Fitting a nanobody to a DNA-packaging protein

A phenylalanine sits among the isoleucines and glutamates of this site, on a largely helical DNA-packaging protein. The binder is a nanobody. All structures and changes in binding here come from computation, with nothing measured in the lab.

Target: MAETSNIDKIIADLGANYKDDKEVLSEILEEVSSIASDISNRQKEDIKLFPYIKKATKAIYLSRGAEGLTNRNEGSISTSFEDIIEKLRNDIIKSGLRRIK

Starting nanobody: EVQLVESGGGLVQPGGSLRLSCTTSTSDFSRYLMGWYRQAPGKQRELVASILHRGITKYADSMKGRFTISRDNARNTVFLEMNNLTTEDTAVYYCNAKRYTGEYGVENYWGQGTQVTVSS

Modelled complex:
């Protein structure tokens, strides 16, 4: 078995029911990695960012209500992209991962 | 400073369609989370749709299937395509741009809004 990729780690955390969503999860992972890079001034591949990138990737994916799995977009107050990204930012800063430009 | 200019609002009959546009003044448009919000008379401003930097979208529950957000990073523009409009969609629609950076925080810009009126 080759090394476990970052996307495979995320799918393992979410569970086998989400294995068919690898393409959309990969798109979200790339988005979140770029955002984390912009927040931290680190390369998006920096291994120290991954725990926070993973958490935000899962949150964004789940906040969308997995479009093939539910036909209902009915909402109470749901977690917004803005709230998820603000948490990502705060976690990166609190962890001391931000590099000064 | 980022300026946002909405267009495409107007008067439309129920069941009709409109396409809103929001053009930005920044060269860094692709770094911004873009969103459409609306505020109806007597209501709080509410999120309609958001789109991440490379195109991942999220919609408010009530807009499912009727509204489509998209972005054209080459033209610094975000769109909201609205179909099957009802009188309950009457509101001022606002474009929003946010960018999350380090400790100096969150850039957050709003347009002036464009009126959408759905009336028979």
């Amino acid at each position: 078995m080759a090394e476990t990729s970052n996307i495979d780690k995320i799918i393992a955390d979410l569970g086998a029911n989400y294995k068919d969503d690898k393409e959309v999860l990969s798109e979200i992972l790339e988005e979140v990695s770029s955002i984390a890079s912009d927040i931290s001034n680190r390369q998006k591949e920096d291994i120290k960012l991954f725990p926070y990138i993973k958490k935000a990737t899962k949150a964004i994916y789940l906040s969308r209500g997995a479009e093939g799995l539910t036909n209902r977009n009915e909402g109470s107050i749901s977690t917004s992209f803005e709230d998820i990204i603000e948490k990502l930012r705060n976690d990166i800063i609190k962890s001391g991962l931000r590099r000064i430009k | 400073e980022v300026q946002l200019v909405e267009s495409g609002g107007g008067l439309v009959q129920p069941g009709g369609s409109l396409r809103l546009s929001c053009t930005t003044s920044t060269s860094d448009f692709s770094r911004y989370l873009m969103g459409w919000y609306r505020q109806a008379p007597g209501k709080q401003r509410e999120l309609v749709a958001s789109i991440l930097h490379r195109g991942i979208t999220k919609y408010a529950d009530s807009m499912k299937g009727r509204f489509t957000i998209s972005r054209d990073n080459a033209r610094n523009t975000v769109f909201l395509e609205m179909n099957n409009l009802t009188t309950e969609d009457t509101a001022v629609y606002y474009c929003n741009a946010k960018r999350y950076t380090g400790e100096y925080g969150v850039e957050n810009y709003w347009g002036q809004g464009t009126q959408v009126t759905v009336s028979s």

Residues are numbered sequentially along each chain, without an antibody numbering scheme. Each step edits the current lead, initially the starting nanobody, and is judged against it.

1. Do L52R, R99A and G105W leave predicted binding better or worse? Far worse, with no reliable pose. In the lead, CDR2's Leu52 rests against target Glu31, Ile60 and Phe81, and CDR3's Arg99 forms a salt bridge with target Asp38. Burying a charge or removing that bridge could hurt, as could the bulky tryptophan.

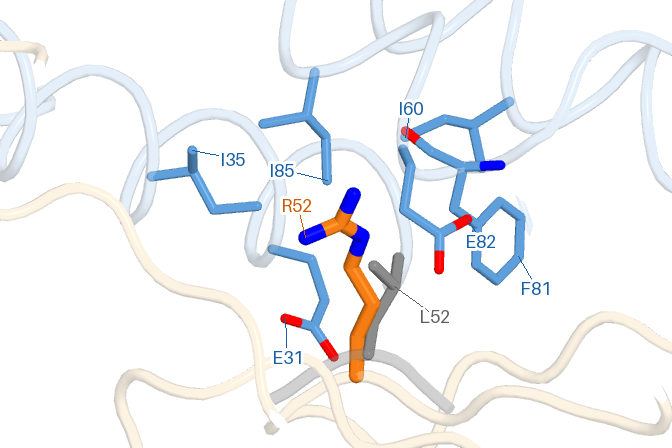
L52R overlaid on the lead's pose near target Glu31, Ile60 and Phe81, with the old side chain gray, the new one orange and target residues blue. Throughout, dashed lines are the polar contacts of just the one model drawn; the description keeps to bonds found in a majority of the models.

2. Is the modelled complex favoured or disfavoured by G55Q, I56T and E103D? Strongly disfavoured, and its arrangement becomes uncertain. The binder's Gly55 backbone hydrogen-bonds to target Glu31, while Ile56 touches target Glu27, Ile28 and Arg64. Glutamine may strain this loop and threonine offers less nonpolar surface, but the edits cannot be separated.

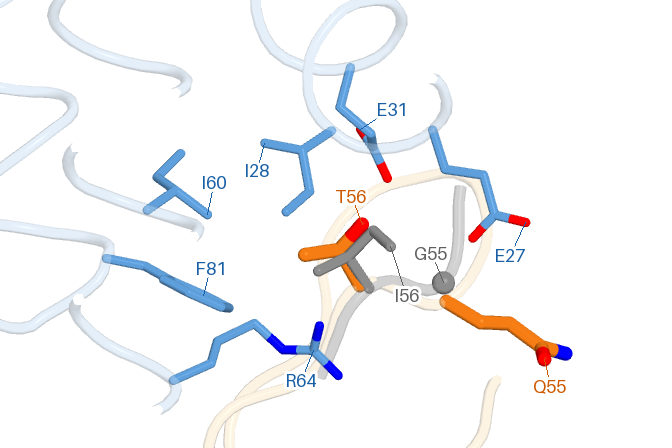
I56T and G55Q overlaid on the lead's pose near target Ile28, Glu31 and Arg64.

3. Would swapping in R31K, I56N and Y100M upgrade predicted binding? No, it is a large downgrade, leaving no dependable pose. CDR1's Arg31 pairs with target Asp38, and CDR3's Tyr100 lies against target Ile39, Ile85, Glu86 and Arg89. Lysine keeps the charge, so losing the ring or making position 56 polar may matter more.

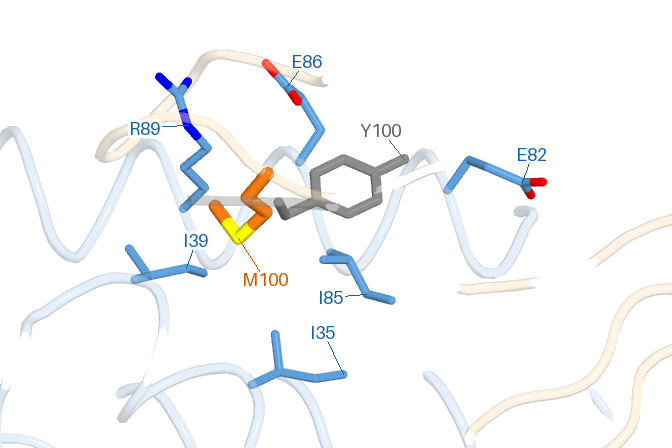
Y100M overlaid on the lead's pose near target Ile39, Ile85 and Arg89.

4. True or false: R54L, I56K and G105A would cost predicted binding? True, heavily, and the binder cannot be placed with confidence. Its Arg54 lies along target Glu30 and Glu31 and hydrogen-bonds to Ser34, while lysine at 56 would bring charge to target Ile28. No single edit can be blamed.

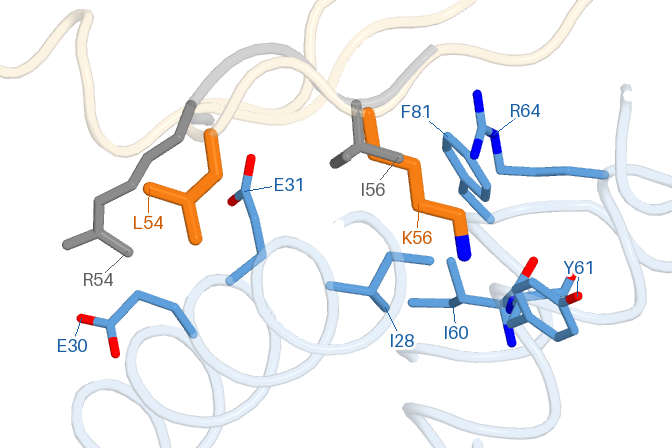
I56K and R54L overlaid on the lead's pose near target Ile28, Glu30 and Glu31.

5. Does Y100I alone make predicted binding better or worse? Far worse, with no trustworthy pose. Isoleucine is hydrophobic, but short and branched. It probably cannot cover the surface from target Ile39 to Arg89 as a flat ring does.

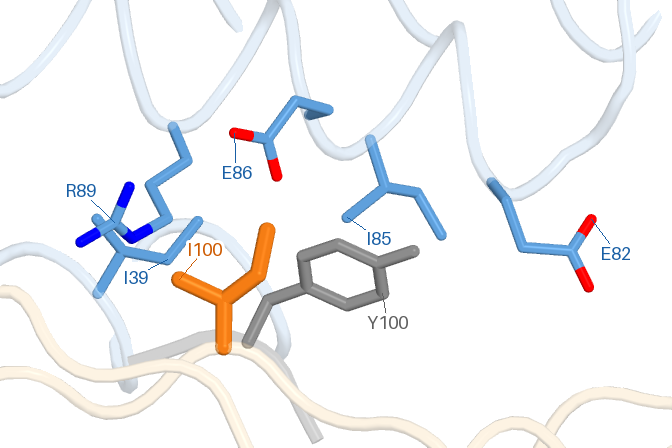
Y100I overlaid on the lead's pose near target Ile39, Ile85 and Arg89.

6. Is complex formation predicted to be favoured by S50T? No, it is strongly disfavoured, and no clear pose emerges. CDR2's Ser50 touches target Phe81, and threonine adds just a methyl group. Crowding is possible, though the contacts do not explain so large an effect.

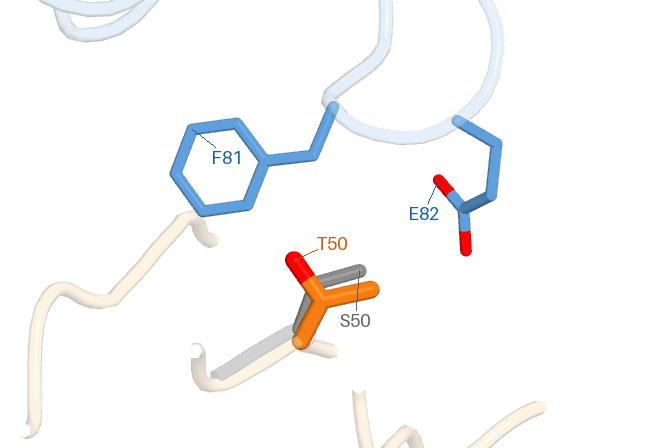
S50T overlaid on the lead's pose near target Phe81 and Glu82.

7. Suppose L52Y, G102R and G105E go in: is that a predicted upgrade? No, a steep downgrade, with the pose unresolved. Tyrosine may be too big for Leu52's place beside target Phe81. CDR3's Gly102 and Gly105 only graze the target, but charged side chains there could also disturb the loop.

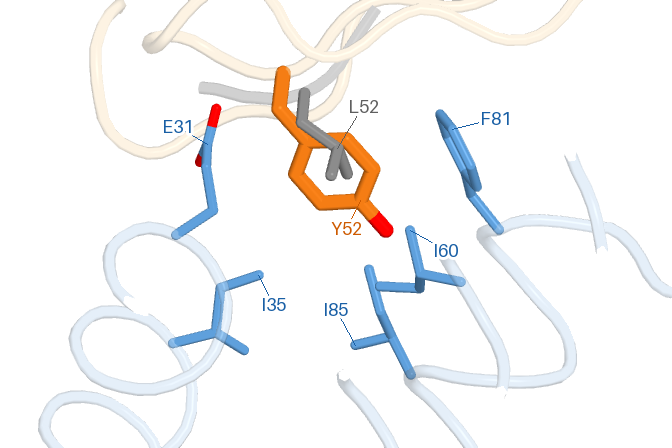
L52Y overlaid on the lead's pose near target Glu31, Ile60 and Phe81.

8. True or false: I56L, K58Q and E103Y would cost predicted binding? False; it improves, and this becomes the current lead. Leu56 keeps target Ile28, trades Glu27 and Arg64 for Glu31 and Phe81, and bonds to Glu31 through its backbone. Gln58 hydrogen-bonds to the target backbone at Thr79 and Phe81, where lysine used Ser63. Tyr103 rests on target Arg98, which glutamate only brushed. Any of these may contribute.

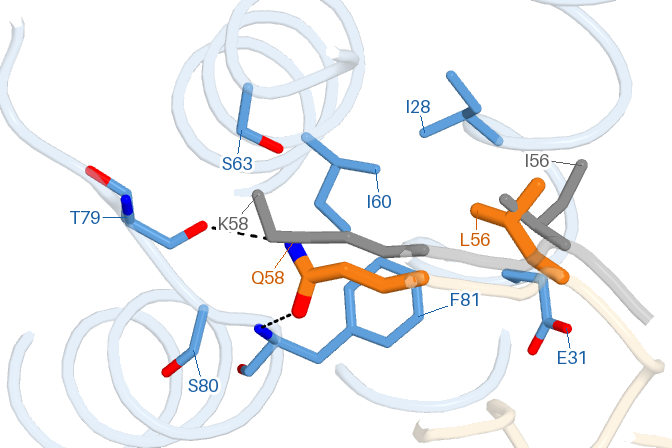
I56L and K58Q near target Ile28, Glu31, Thr79 and Phe81.

9. Does L52G leave modelled binding better or worse? Far worse, without a credible pose. Glycine removes the side chain lying against target Glu31 and Phe81, probably leaving a hollow and loosening CDR2.

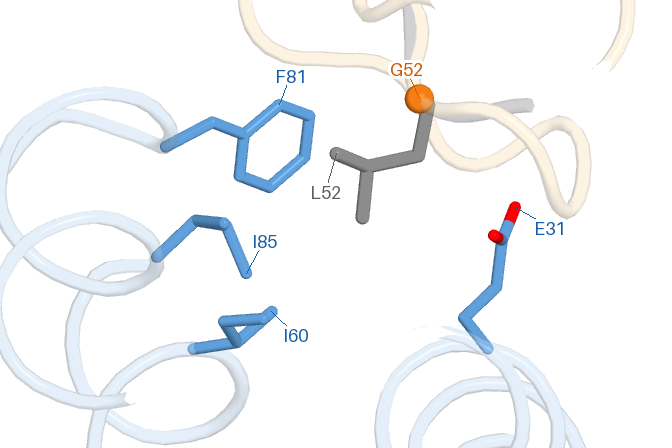
L52G overlaid on the lead's pose near target Glu31 and Phe81.

10. Is the predicted complex favoured or disfavoured by R54L alone? Favoured, and the edit joins the current lead. Leucine gives up arginine's salt bridge to target Glu30, but keeps the packing on Glu30 and Glu31 and the backbone bond to Glu31. The contacts do not explain the gain; perhaps covering the glutamates' carbon stems matters more than pairing charges.

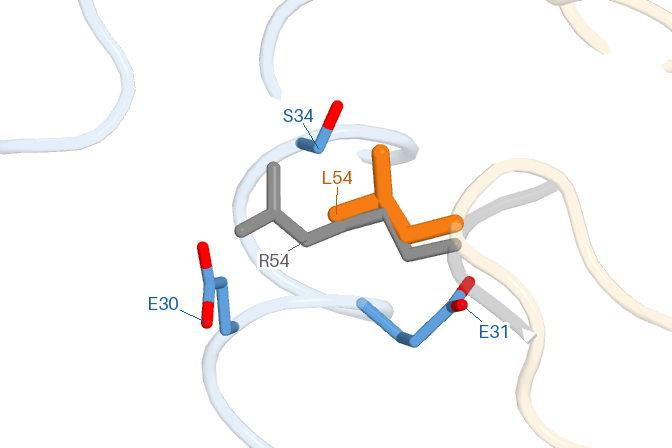
R54L near target Glu30, Glu31 and Ser34.

11. Would K98R, Y103H and Y104F be a predicted upgrade? No, a downgrade. At binder position 98, arginine still touches target Glu82 but lacks lysine's salt bridge. His103 only skims target Arg98, where tyrosine packed and made a backbone bond, and position 104 loses its faint contact. New hydrogen bonds from CDR2 apparently do not compensate.

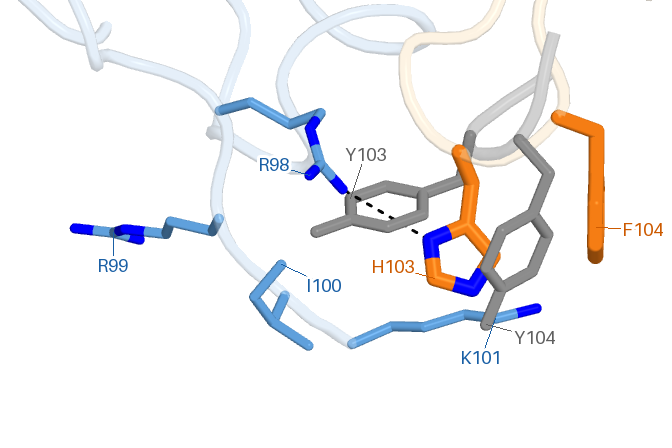
Y103H and Y104F near target Arg98, Ile100 and Lys101.

12. True or false: S50F would cost some predicted binding? True. The new ring meets target Phe81 more fully than serine does, but the binder's Leu33 loses Phe81 and Glu82, and its Lys98 stops packing on Glu82. The added bulk seems to displace useful neighbours.

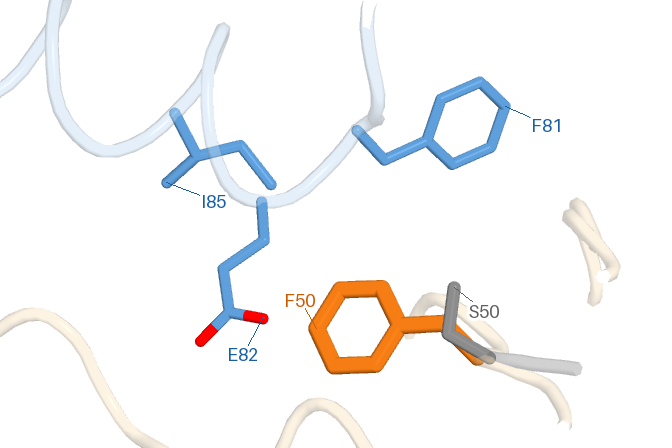
S50F near target Phe81, Glu82 and Ile85.

13. Is predicted binding better or worse with L33Q? Far worse. CDR1's Leu33 sits against target Phe81 and Glu82, whereas glutamine hardly reaches them. A polar amide is probably a poor partner for that ring, despite contacts gained elsewhere.

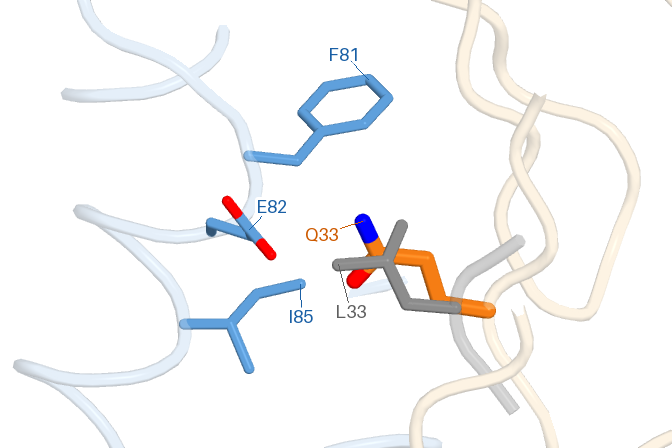
L33Q near target Phe81, Glu82 and Ile85.

14. Do H53P, Y100F and E107L favour or disfavour the modelled complex? They favour it, and all enter the current lead. Pro53 keeps histidine's contact with target Ile35 but drops its backbone bond to Glu31, and may stiffen CDR2. Phe100 retains target Glu82, Ile85 and Glu86 and packs on Arg89, whose backbone partner is now the binder's Thr101. Binder Arg99 regains its bridge to target Asp38. Position 107 makes no lasting contact either way, and the credit cannot be divided.

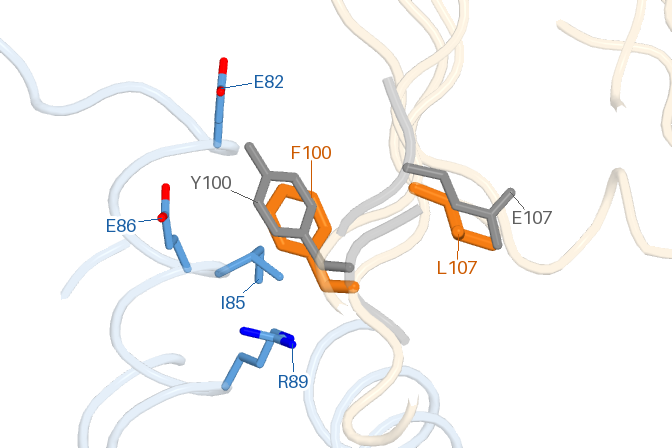
Y100F and E107L with target Glu82, Ile85, Glu86 and Arg89.

15. Suppose L54F, F100L and Y103E are swapped in: an upgrade for predicted binding? No, a large downgrade, with no convincing pose. Phe100 loses its ring, as does Tyr103, which now lies against target Ser40, Asn41, Arg98 and Lys101. Either loss, or extra bulk at 54, could be responsible.

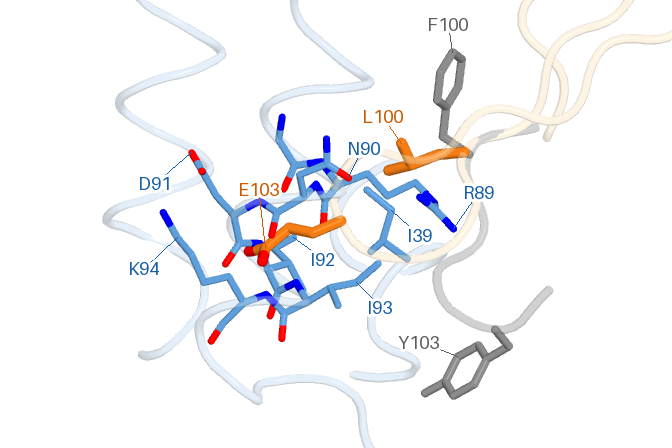
F100L and Y103E overlaid on the lead's pose near target Ile39, Arg89 and Ile93.

16. True or false: L54V would cost predicted binding? True, a great deal. Valine touches target Glu27 in place of Glu30. The binder's Gly55 and Leu56 lose their backbone bonds to target Glu31, and Pro53 leaves target Ile35. The shorter side chain, branched near the backbone, appears to shift the loop.

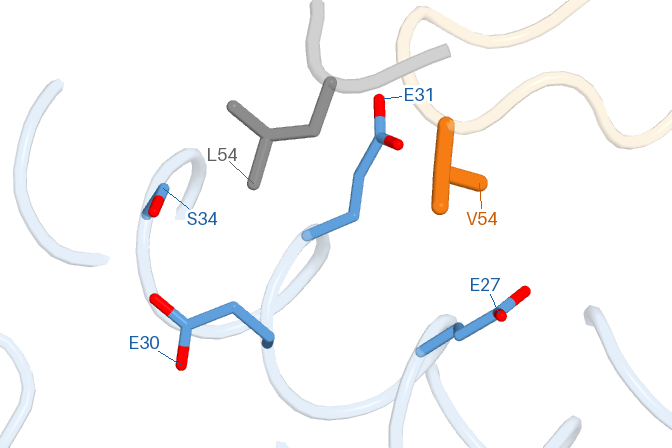
L54V near target Glu27, Glu30 and Glu31.

17. Does Q58R make predicted binding better or worse? Worse. Arginine keeps the bond to target Thr79 and adds bonds to Ile60 and Ser63, but loses Phe81's backbone and the contact with Ser80. The binder's Thr101 and Val106 also let go of target Arg89. Glutamine's shorter reach may seat the nanobody better.

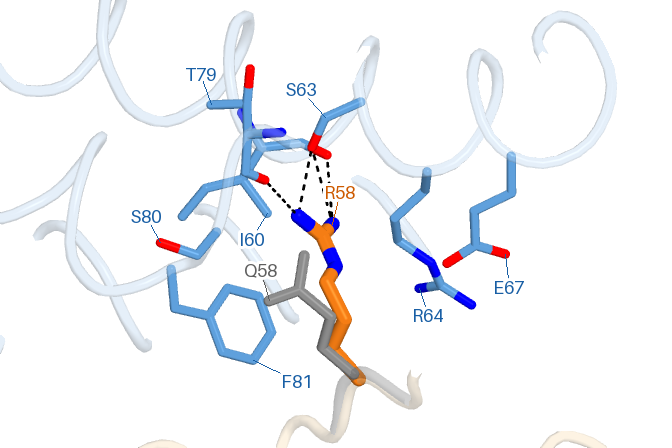
Q58R near target Ile60, Ser63, Thr79 and Phe81.

18. Is the predicted complex favoured or disfavoured by Y59H? Neither; it is about equal, and the lead keeps tyrosine. Tyr59 has no consistent target contact and histidine only brushes target Glu67, so this CDR2 position seems peripheral.

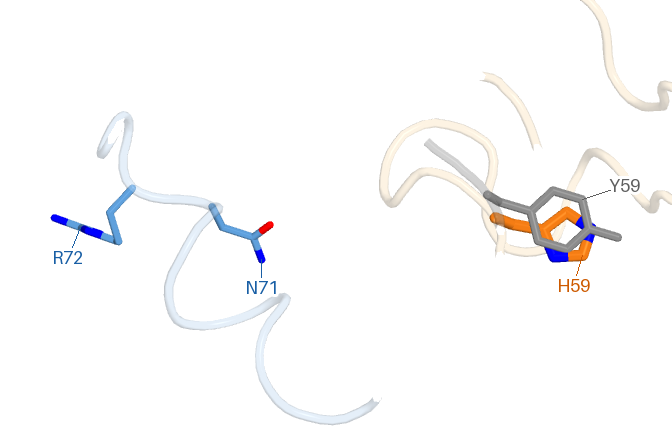
Y59H near target Asn71 and Arg72.

19. Would L56N be an upgrade for predicted binding? No, a severe downgrade, with no reliable pose. Leu56 lies against target Ile28, Glu31 and Phe81. Asparagine is similar in size but polar, which suggests that this spot needs a hydrophobic side chain.

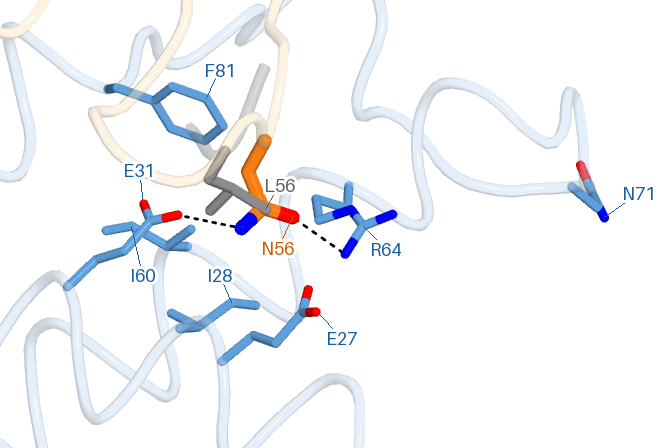
L56N overlaid on the lead's pose near target Ile28, Glu31 and Phe81.

The best design comes from step 14 and carries H53P, R54L, I56L, K58Q, Y100F, E103Y and E107L. It is predicted to bind far better than the start, with a confidently modelled interface.

Final nanobody: EVQLVESGGGLVQPGGSLRLSCTTSTSDFSRYLMGWYRQAPGKQRELVASILPLGLTQYADSMKGRFTISRDNARNTVFLEMNNLTTEDTAVYYCNAKRFTGYYGVLNYWGQGTQVTVSS

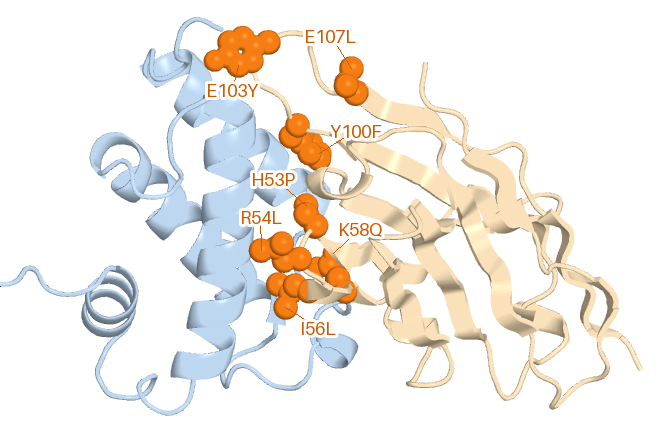
The whole final complex, with the target pale blue, the binder pale orange and side chains that differ from the start as orange spheres.

What does this target want from a binder? The predictions favor leucines at binder positions 33, 52 and 56 around target Phe81, and another at 54 along target Glu30 and Glu31, with the CDR2 backbone bonded to Glu31. They favor glutamine at 58 for the target backbone at Thr79 and Phe81, serine at 50, and an aromatic ring at 100 against target Ile85 and Arg89.

The best model also pairs binder Arg31 and Arg99 with target Asp38, and binder Lys98 with target Glu82. Its Pro53 meets target Ile35, and its Tyr103 meets target Arg98. None of these positions is tested alone.

The predictions argue against polar side chains at 33 and 56, glycine at 52, added bulk at 50, arginine at 58, and short branched replacements such as valine at 54 or isoleucine at 100.